Side-chain replacements in a minibinder for ribosomal protein bL17

The starting design is an 88-residue minibinder modelled with its four-stranded sheet lying against bL17, a protein of the large ribosomal subunit. All structures and binding outcomes here are computed, and none is a laboratory measurement.

Target: MRHGHGLRKLNRSSSHRLAMLQNMMNSLIEHEVIKTTLPKAKELRRVIEPMITLAKQDSVANRRLAFNRLRERASVTKLFNVLGPHFRLRPGGYTRILKMGFRVGDNAPMALVELVDRPGVATEENNSASAEQ

Starting design: MSLEELQRLVNEGARRLRERGYDAEGYLHREDGTLIFIVTFPDEGEYYILVRIREGKLFIRVYRQPSFKFNEERARQLYRDVEEVLNQ

A model of the two together, with the target as the first chain:
């Protein structure tokens, strides 16, 4: 689904914005949480969620479409091998925007964008210590 | 917990982390009550610690800023310290 009208503009004057969004998508895929301004977080959600939906159907054609958008092979590999399968049964809403209010001094509205239901690195206190040995 | 109580908890958590020597800031995501701590290290950038409270239990997840190599030992230390300052 198209999220706004700027992506279809004839001029494509938003090429810098598209490059920024591409970089943010790659960062979110790799690190699963990024910090940005709230407007950029909303833009990122709009473009990354269709990418995750695409990755739920793993095919050569879909991997090529994803590469055309992401331009990073590692991101496409993770998107299709890990994120697509992870979200297979979720109908949408693969990201969460966590608003952090306004920072003193710059007044920018800040947010984290996270991929939902991902484990992170240190997620819970160690209730599986025996399993880790 | 009310949003007001959660705001006080995250503010107090951040203050206690700073007393432990961390460069820490705390934020409340008001829509679902998630506590967010950002802890900055000069040589490692920012770590993001997301805390959700369900039925009196803390669910803590640690992430790092993409620009830096993740330090697993540091992340486990942050997990423990955040858990401790919030269980005061």
């Amino acid at each position: 689904m198209r999220h706004g009208h700027g992506l279809r503009k004839l001029n494509r004057s938003s090429s810098h914005r598209l490059a920024m969004l591409q970089n943010m998508m790659n960062s979110l895929i790799e690190h699963e949480v990024i910090k940005t301004t709230l407007p950029k977080a909303k833009e990122l959600r709009r473009v990354i969620e269709p990418m995750i939906t695409l990755a739920k159907q793993d095919s050569v054609a879909n991997r090529r479409l994803a590469f055309n958008r992401l331009r990073e092979r590692a991101s496409v590999t993770k998107l299709f091998n890990v994120l697509g399968p992870h979200f297979r049964l979720r109908p949408g809403g693969y990201t969460r925007i966590l608003k952090m209010g306004f920072r003193v001094g710059d007044n920018a509205p800040m947010a984290l964008v996270e991929l939902v239901d991902r484990p992170g690195v240190a997620t819970e206190e160690n209730n599986s210590a025996s399993a880790e040995q | 917990m009310s949003l007001e109580e959660l705001q006080r908890l995250v503010n107090e958590g951040a203050r206690r982390l700073r007393e432990r020597g961390y460069d820490a800031e705390g934020y409340l995501h008001r829509e679902d009550g998630t506590l967010i701590f950002i802890v900055t290290f000069p040589d490692e950038g920012e770590y993001y610690i997301l805390v959700r409270i369900r039925e009196g239990k803390l669910f803590i997840r640690v992430y790092r800023q993409p620009s830096f190599k993740f330090n697993e030992e540091r992340a486990r230390q942050l997990y423990r310290d955040v858990e401790e300052v919030l269980n005061q």

Binder residues Y27, H29, I36, I38 and L50 cover the target strand carrying L98 and M100, while binder Y48 rests on target V33, K35 and L112. Binder E31, E46 and R52 form salt bridges with target K99, K35 and E114, respectively. The binder's fourth strand, along with its F70 and Y79, meets the target stretch from R118 to E124. Each mutant below makes one replacement in the parent, meaning the best binder design so far.

Is F to I at position 70 expected to increase the binder's affinity for the target?

Result: No, a decrease is expected. In the parent, this loop phenylalanine leans on target V121. The shorter, branched isoleucine may fit there less well, but the mutant cannot be placed reliably on the target, so its contacts are unknown.

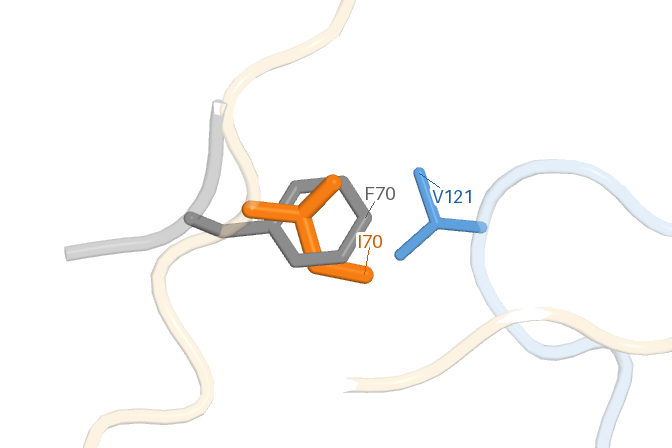
F to I at position 70 beside target V121, with the mutant laid onto the parent's pose, the old side chain in gray, the new one in orange and the target in blue. Dashes in these pictures mark polar contacts in a single prediction; a bond that most other predictions lack is treated as absent in the text.

How does predicted binding shift, if at all, with H to Y at position 29?

Result: It shifts downward. The histidine, on the first strand, touches target L98 and hydrogen-bonds to the backbone of target K99. No dependable pose emerges with tyrosine, whose larger ring may be hard to fit so near the target backbone.

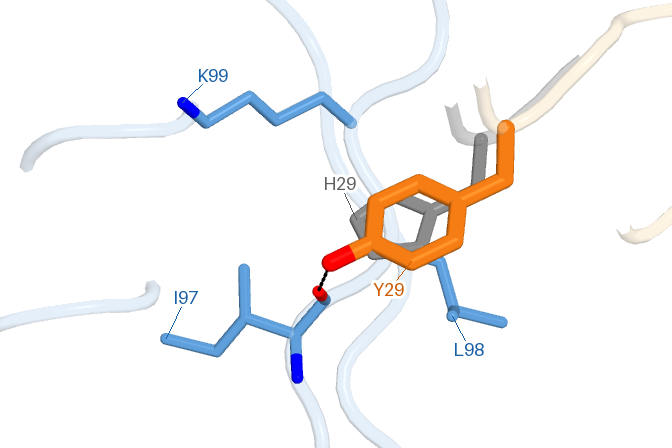
H to Y at position 29, with target I97, L98 and K99.

Is the mutant with R to K at position 61 predicted to be the better binder?

Result: Yes, it is predicted better and becomes the parent. On the fourth strand, lysine keeps arginine's positive charge and its hydrogen bond to the backbone of target R118, but gives up contact with target T123. Binder I36 also leaves target L98, and binder P66 loses a backbone hydrogen bond to target H31. These losses do not explain the gain.

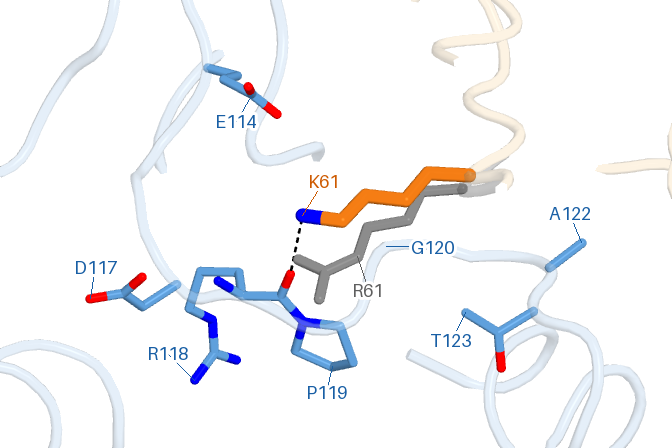
R to K at position 61, with target residues including E114, R118 and T123.

Is Y to F at position 48 expected to raise affinity?

Result: No, it is expected to lower it. Without its hydroxyl, this third-strand ring still meets target V33 and K35 but no longer reaches target L112. That suggests the tip of the tyrosine helps fill out the patch.

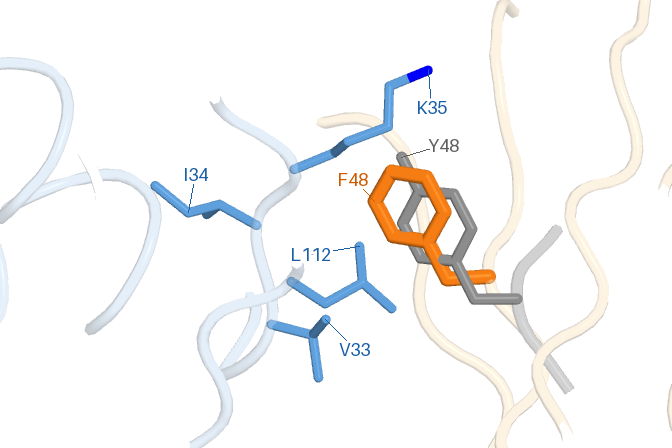
Y to F at position 48, with target V33, I34, K35 and L112.

Which way, if any, does modelled binding move with P to I at position 66?

Result: It moves down. The loop proline sits against target H31, which isoleucine only grazes. The binder shifts position, gaining some packing elsewhere but losing the backbone hydrogen bond between binder V62 and target A122. Proline's rigid ring may hold the loop in a shape that suits this site.

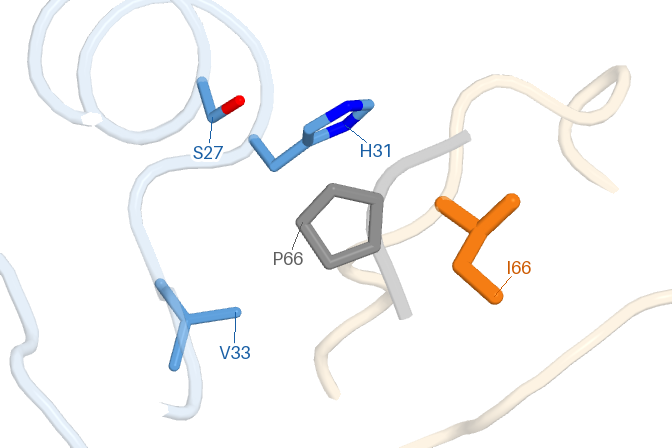
P to I at position 66, with target S27, H31 and V33.

Is P to L at position 66 predicted to make a better binder?

Result: No, a worse one is predicted. Leucine makes a backbone hydrogen bond to target H31 in place of proline's packing. With two different hydrophobic replacements falling short, proline's particular shape seems to count for more than greasiness.

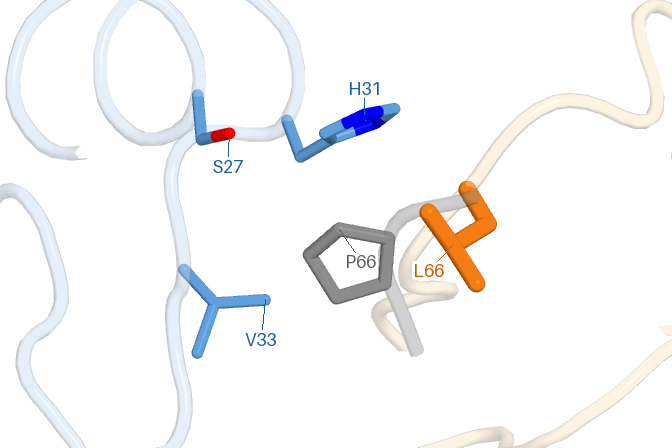
P to L at position 66, with target S27, H31 and V33.

Should we expect higher affinity from R to Y at position 76?

Result: No, lower affinity is expected. On the second helix, arginine just brushes target N127, and tyrosine makes equally faint contact with target A122 and N126. The replacement removes a charge and adds a ring, but such light contacts leave the cause unclear.

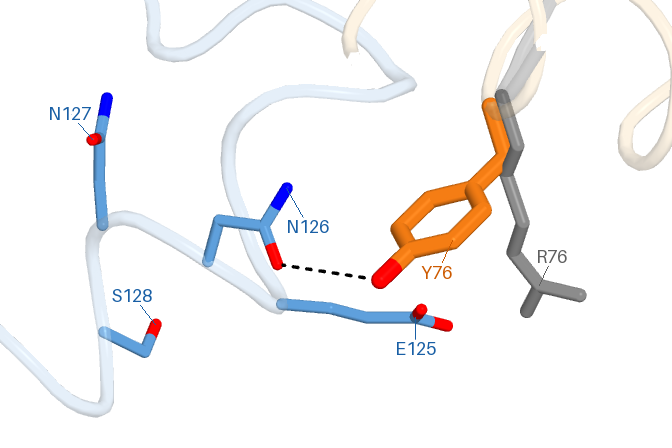
R to Y at position 76, with target E125, N126, N127 and S128.

Does predicted binding shift with E to Q at position 72?

Result: It stays about the same, and the parent is kept. This second-helix glutamate has no lasting contact with the target, and neutral glutamine only skims target A122. Nearby contacts rearrange, but the negative charge appears to matter little.

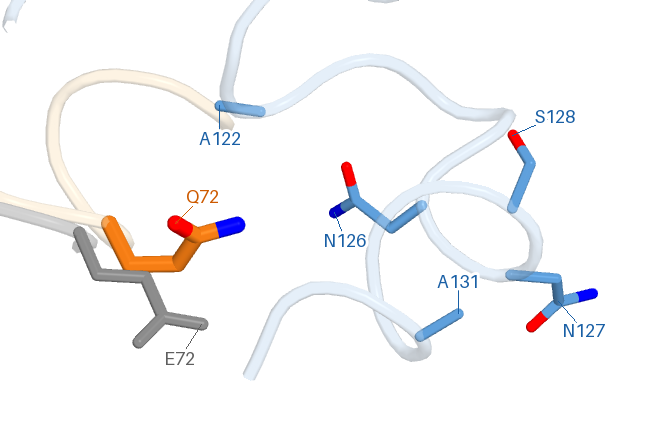
E to Q at position 72, with target residues including A122, N126 and N127.

Is the mutant with I to Y at position 60 predicted to outdo the parent?

Result: No, it is predicted worse. Both side chains sit at the fringe of the interface, isoleucine near target A122 and T123, tyrosine near target T123, E124 and N127. The contacts offer no clear reason, though a bulkier residue could disturb the binder's own fourth strand.

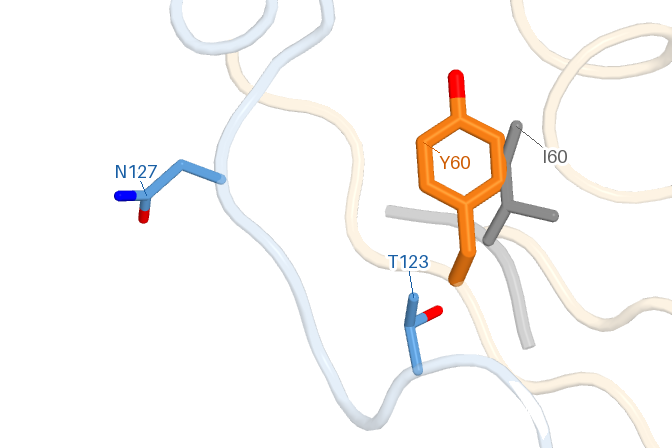
I to Y at position 60, with target T123 and N127.

Is F to Y at position 70 expected to strengthen binding?

Result: No, weaker binding is expected. Tyrosine adds only a hydroxyl, yet the contact with target V121 disappears and the ring finds no stable partner on the target. Together with the isoleucine mutant, this suggests a preference for a side chain that is both aromatic and nonpolar.

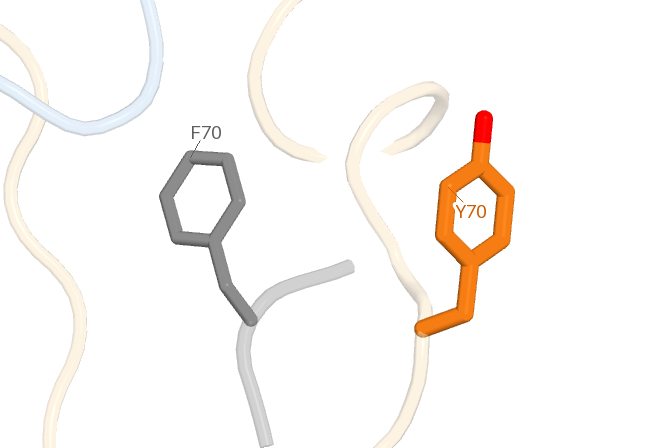
F to Y at position 70, with the parent laid onto the mutant's pose.

How does computed binding change, if at all, with H to D at position 29?

Result: It shifts upward, and this mutant becomes the parent, with K61 retained. Aspartate preserves the contact with target L98 and the hydrogen bond to the backbone of target K99. Nearby, binder D32 gains a salt bridge with target R96, and binder D32 and T34 both settle onto target L98. A small acidic residue may let this part of the binder sit closer to a positively charged target strand than histidine or tyrosine allows.

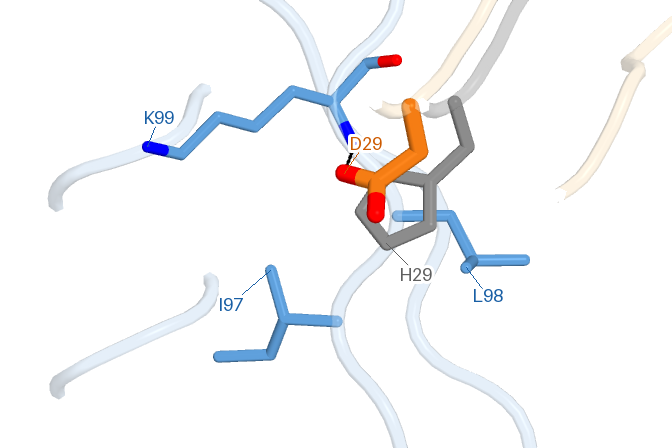
H to D at position 29, with target I97, L98 and K99.

Is Y to M at position 27 predicted to give the better binder?

Result: No, the prediction is worse. The first-strand tyrosine spans target M100 and G101, whereas methionine reaches only M100. Binder I36 also loses touch with target M100, although binder Y79 picks up target T123. A broad, flat ring probably covers this strand better than a flexible chain.

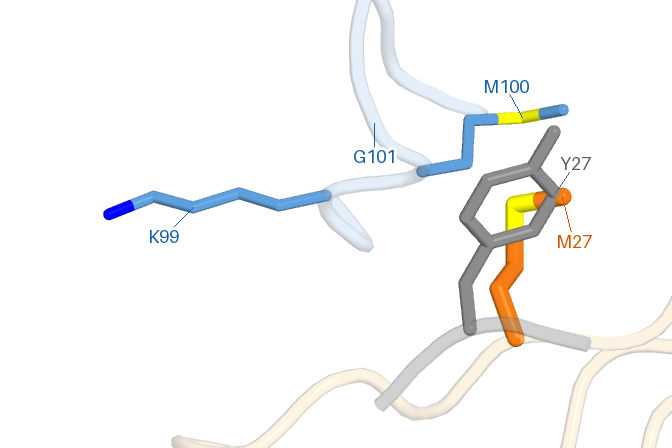
Y to M at position 27, with target K99, M100 and G101.

Is an increase in affinity expected from L to K at position 50?

Result: No, a large decrease is expected. This third-strand leucine lies against target L98, and the mutant yields no trustworthy pose. A likely reason is that lysine brings a charge into a hydrophobic contact, where shedding its surrounding water is costly.

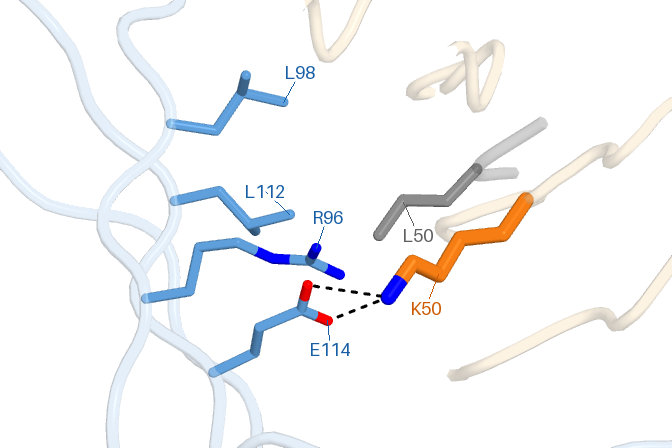
L to K at position 50, with target R96, L98, L112 and E114.

What happens to predicted binding with D to G at position 32?

Result: It hardly moves, so the parent stays. Glycine gives up the loop aspartate's salt bridge with target R96 and its contact with target L98. Those contacts appeared along with binder D29, but their loss costs so little that they are unlikely to be the whole reason for that earlier gain.

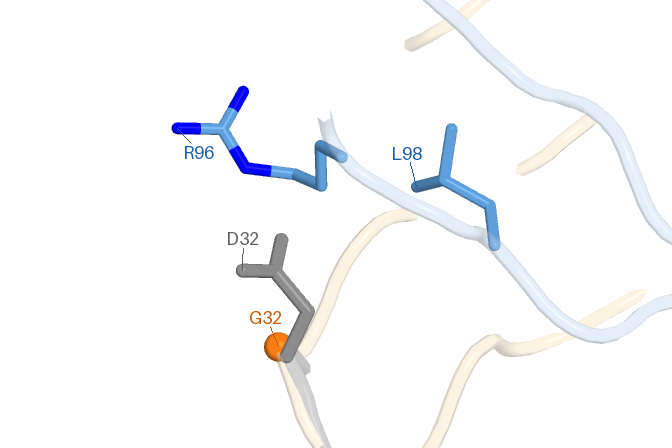
D to G at position 32, with target R96 and L98.

Is the mutant with F to H at position 59 predicted to bind better?

Result: No, it is predicted comparable and is not carried forward. The fourth-strand phenylalanine has no consistent target partner, while histidine hydrogen-bonds to target E124. A new hydrogen bond can be worth little when it merely replaces bonds to water, which may be the case here.

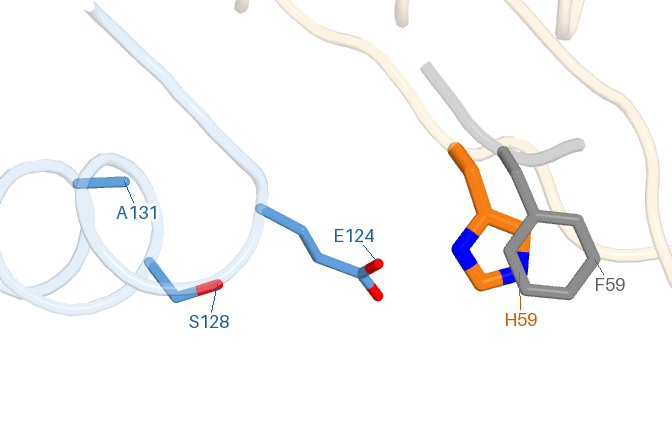
F to H at position 59, with target E124, S128 and A131.

Is E to L at position 46 expected to improve affinity?

Result: No, a steep drop is expected. The third-strand glutamate forms a salt bridge with target K35, which uncharged leucine cannot do. The mutant's placement is too uncertain to read contacts from, but the outcome suggests that this charge pair helps anchor the sheet.

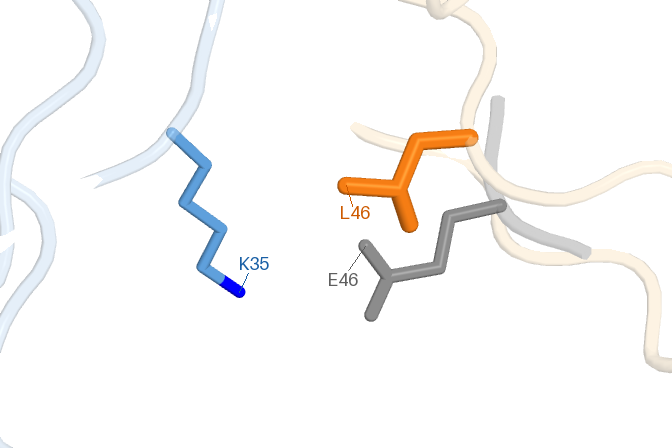
E to L at position 46, with target K35.

How does modelled binding shift, if at all, with S to G at position 67?

Result: It shifts upward, and the replacement is kept. Serine and glycine both make only glancing contact with target H31, so the contacts do not account for the gain. Glycine allows backbone angles that other residues resist, and it may ease the loop next to binder P66.

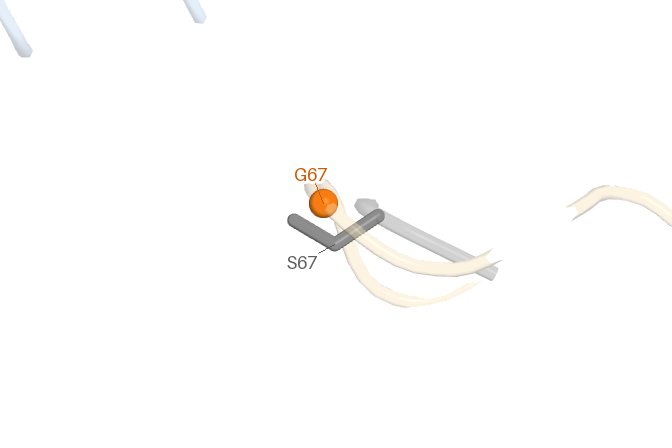
S to G at position 67 of the binder.

The best design overall combines R to K at position 61, H to D at position 29 and S to G at position 67. It is predicted to bind far better than the starting design, and its interface is modelled with confidence.

Final design: MSLEELQRLVNEGARRLRERGYDAEGYLDREDGTLIFIVTFPDEGEYYILVRIREGKLFIKVYRQPGFKFNEERARQLYRDVEEVLNQ

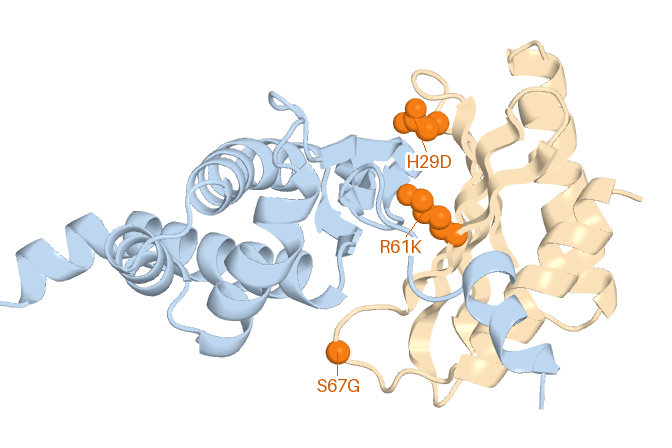
The whole final complex, with the target in pale blue, the binder in pale orange and the side chains that differ from the start as orange spheres.

So what does this target want from a binder? The predictions favor hydrophobic cover for target L98 and M100, with leucine at binder position 50 and a tyrosine ring at 27, alongside the untested binder I36 and I38. Around target K35, they favor glutamate at binder position 46 for the salt bridge and tyrosine at 48, which also reaches target V33 and L112.

Farther out, they favor a small acidic residue at binder position 29, phenylalanine at 70 against target V121, and proline followed by glycine at 66 and 67, near target H31. Lysine is preferred to arginine at binder position 61, where in the final model it meets both target E114 and the backbone of target R118. Binder positions 32, 59 and 72 tolerate the replacements tried.

Above all, the predictions argue against a charge at binder position 50 or a hydrophobic residue in place of the acid at 46. They also disfavor tyrosine at binder positions 29, 60, 70 and 76, and trading the proline at 66 for a larger aliphatic side chain.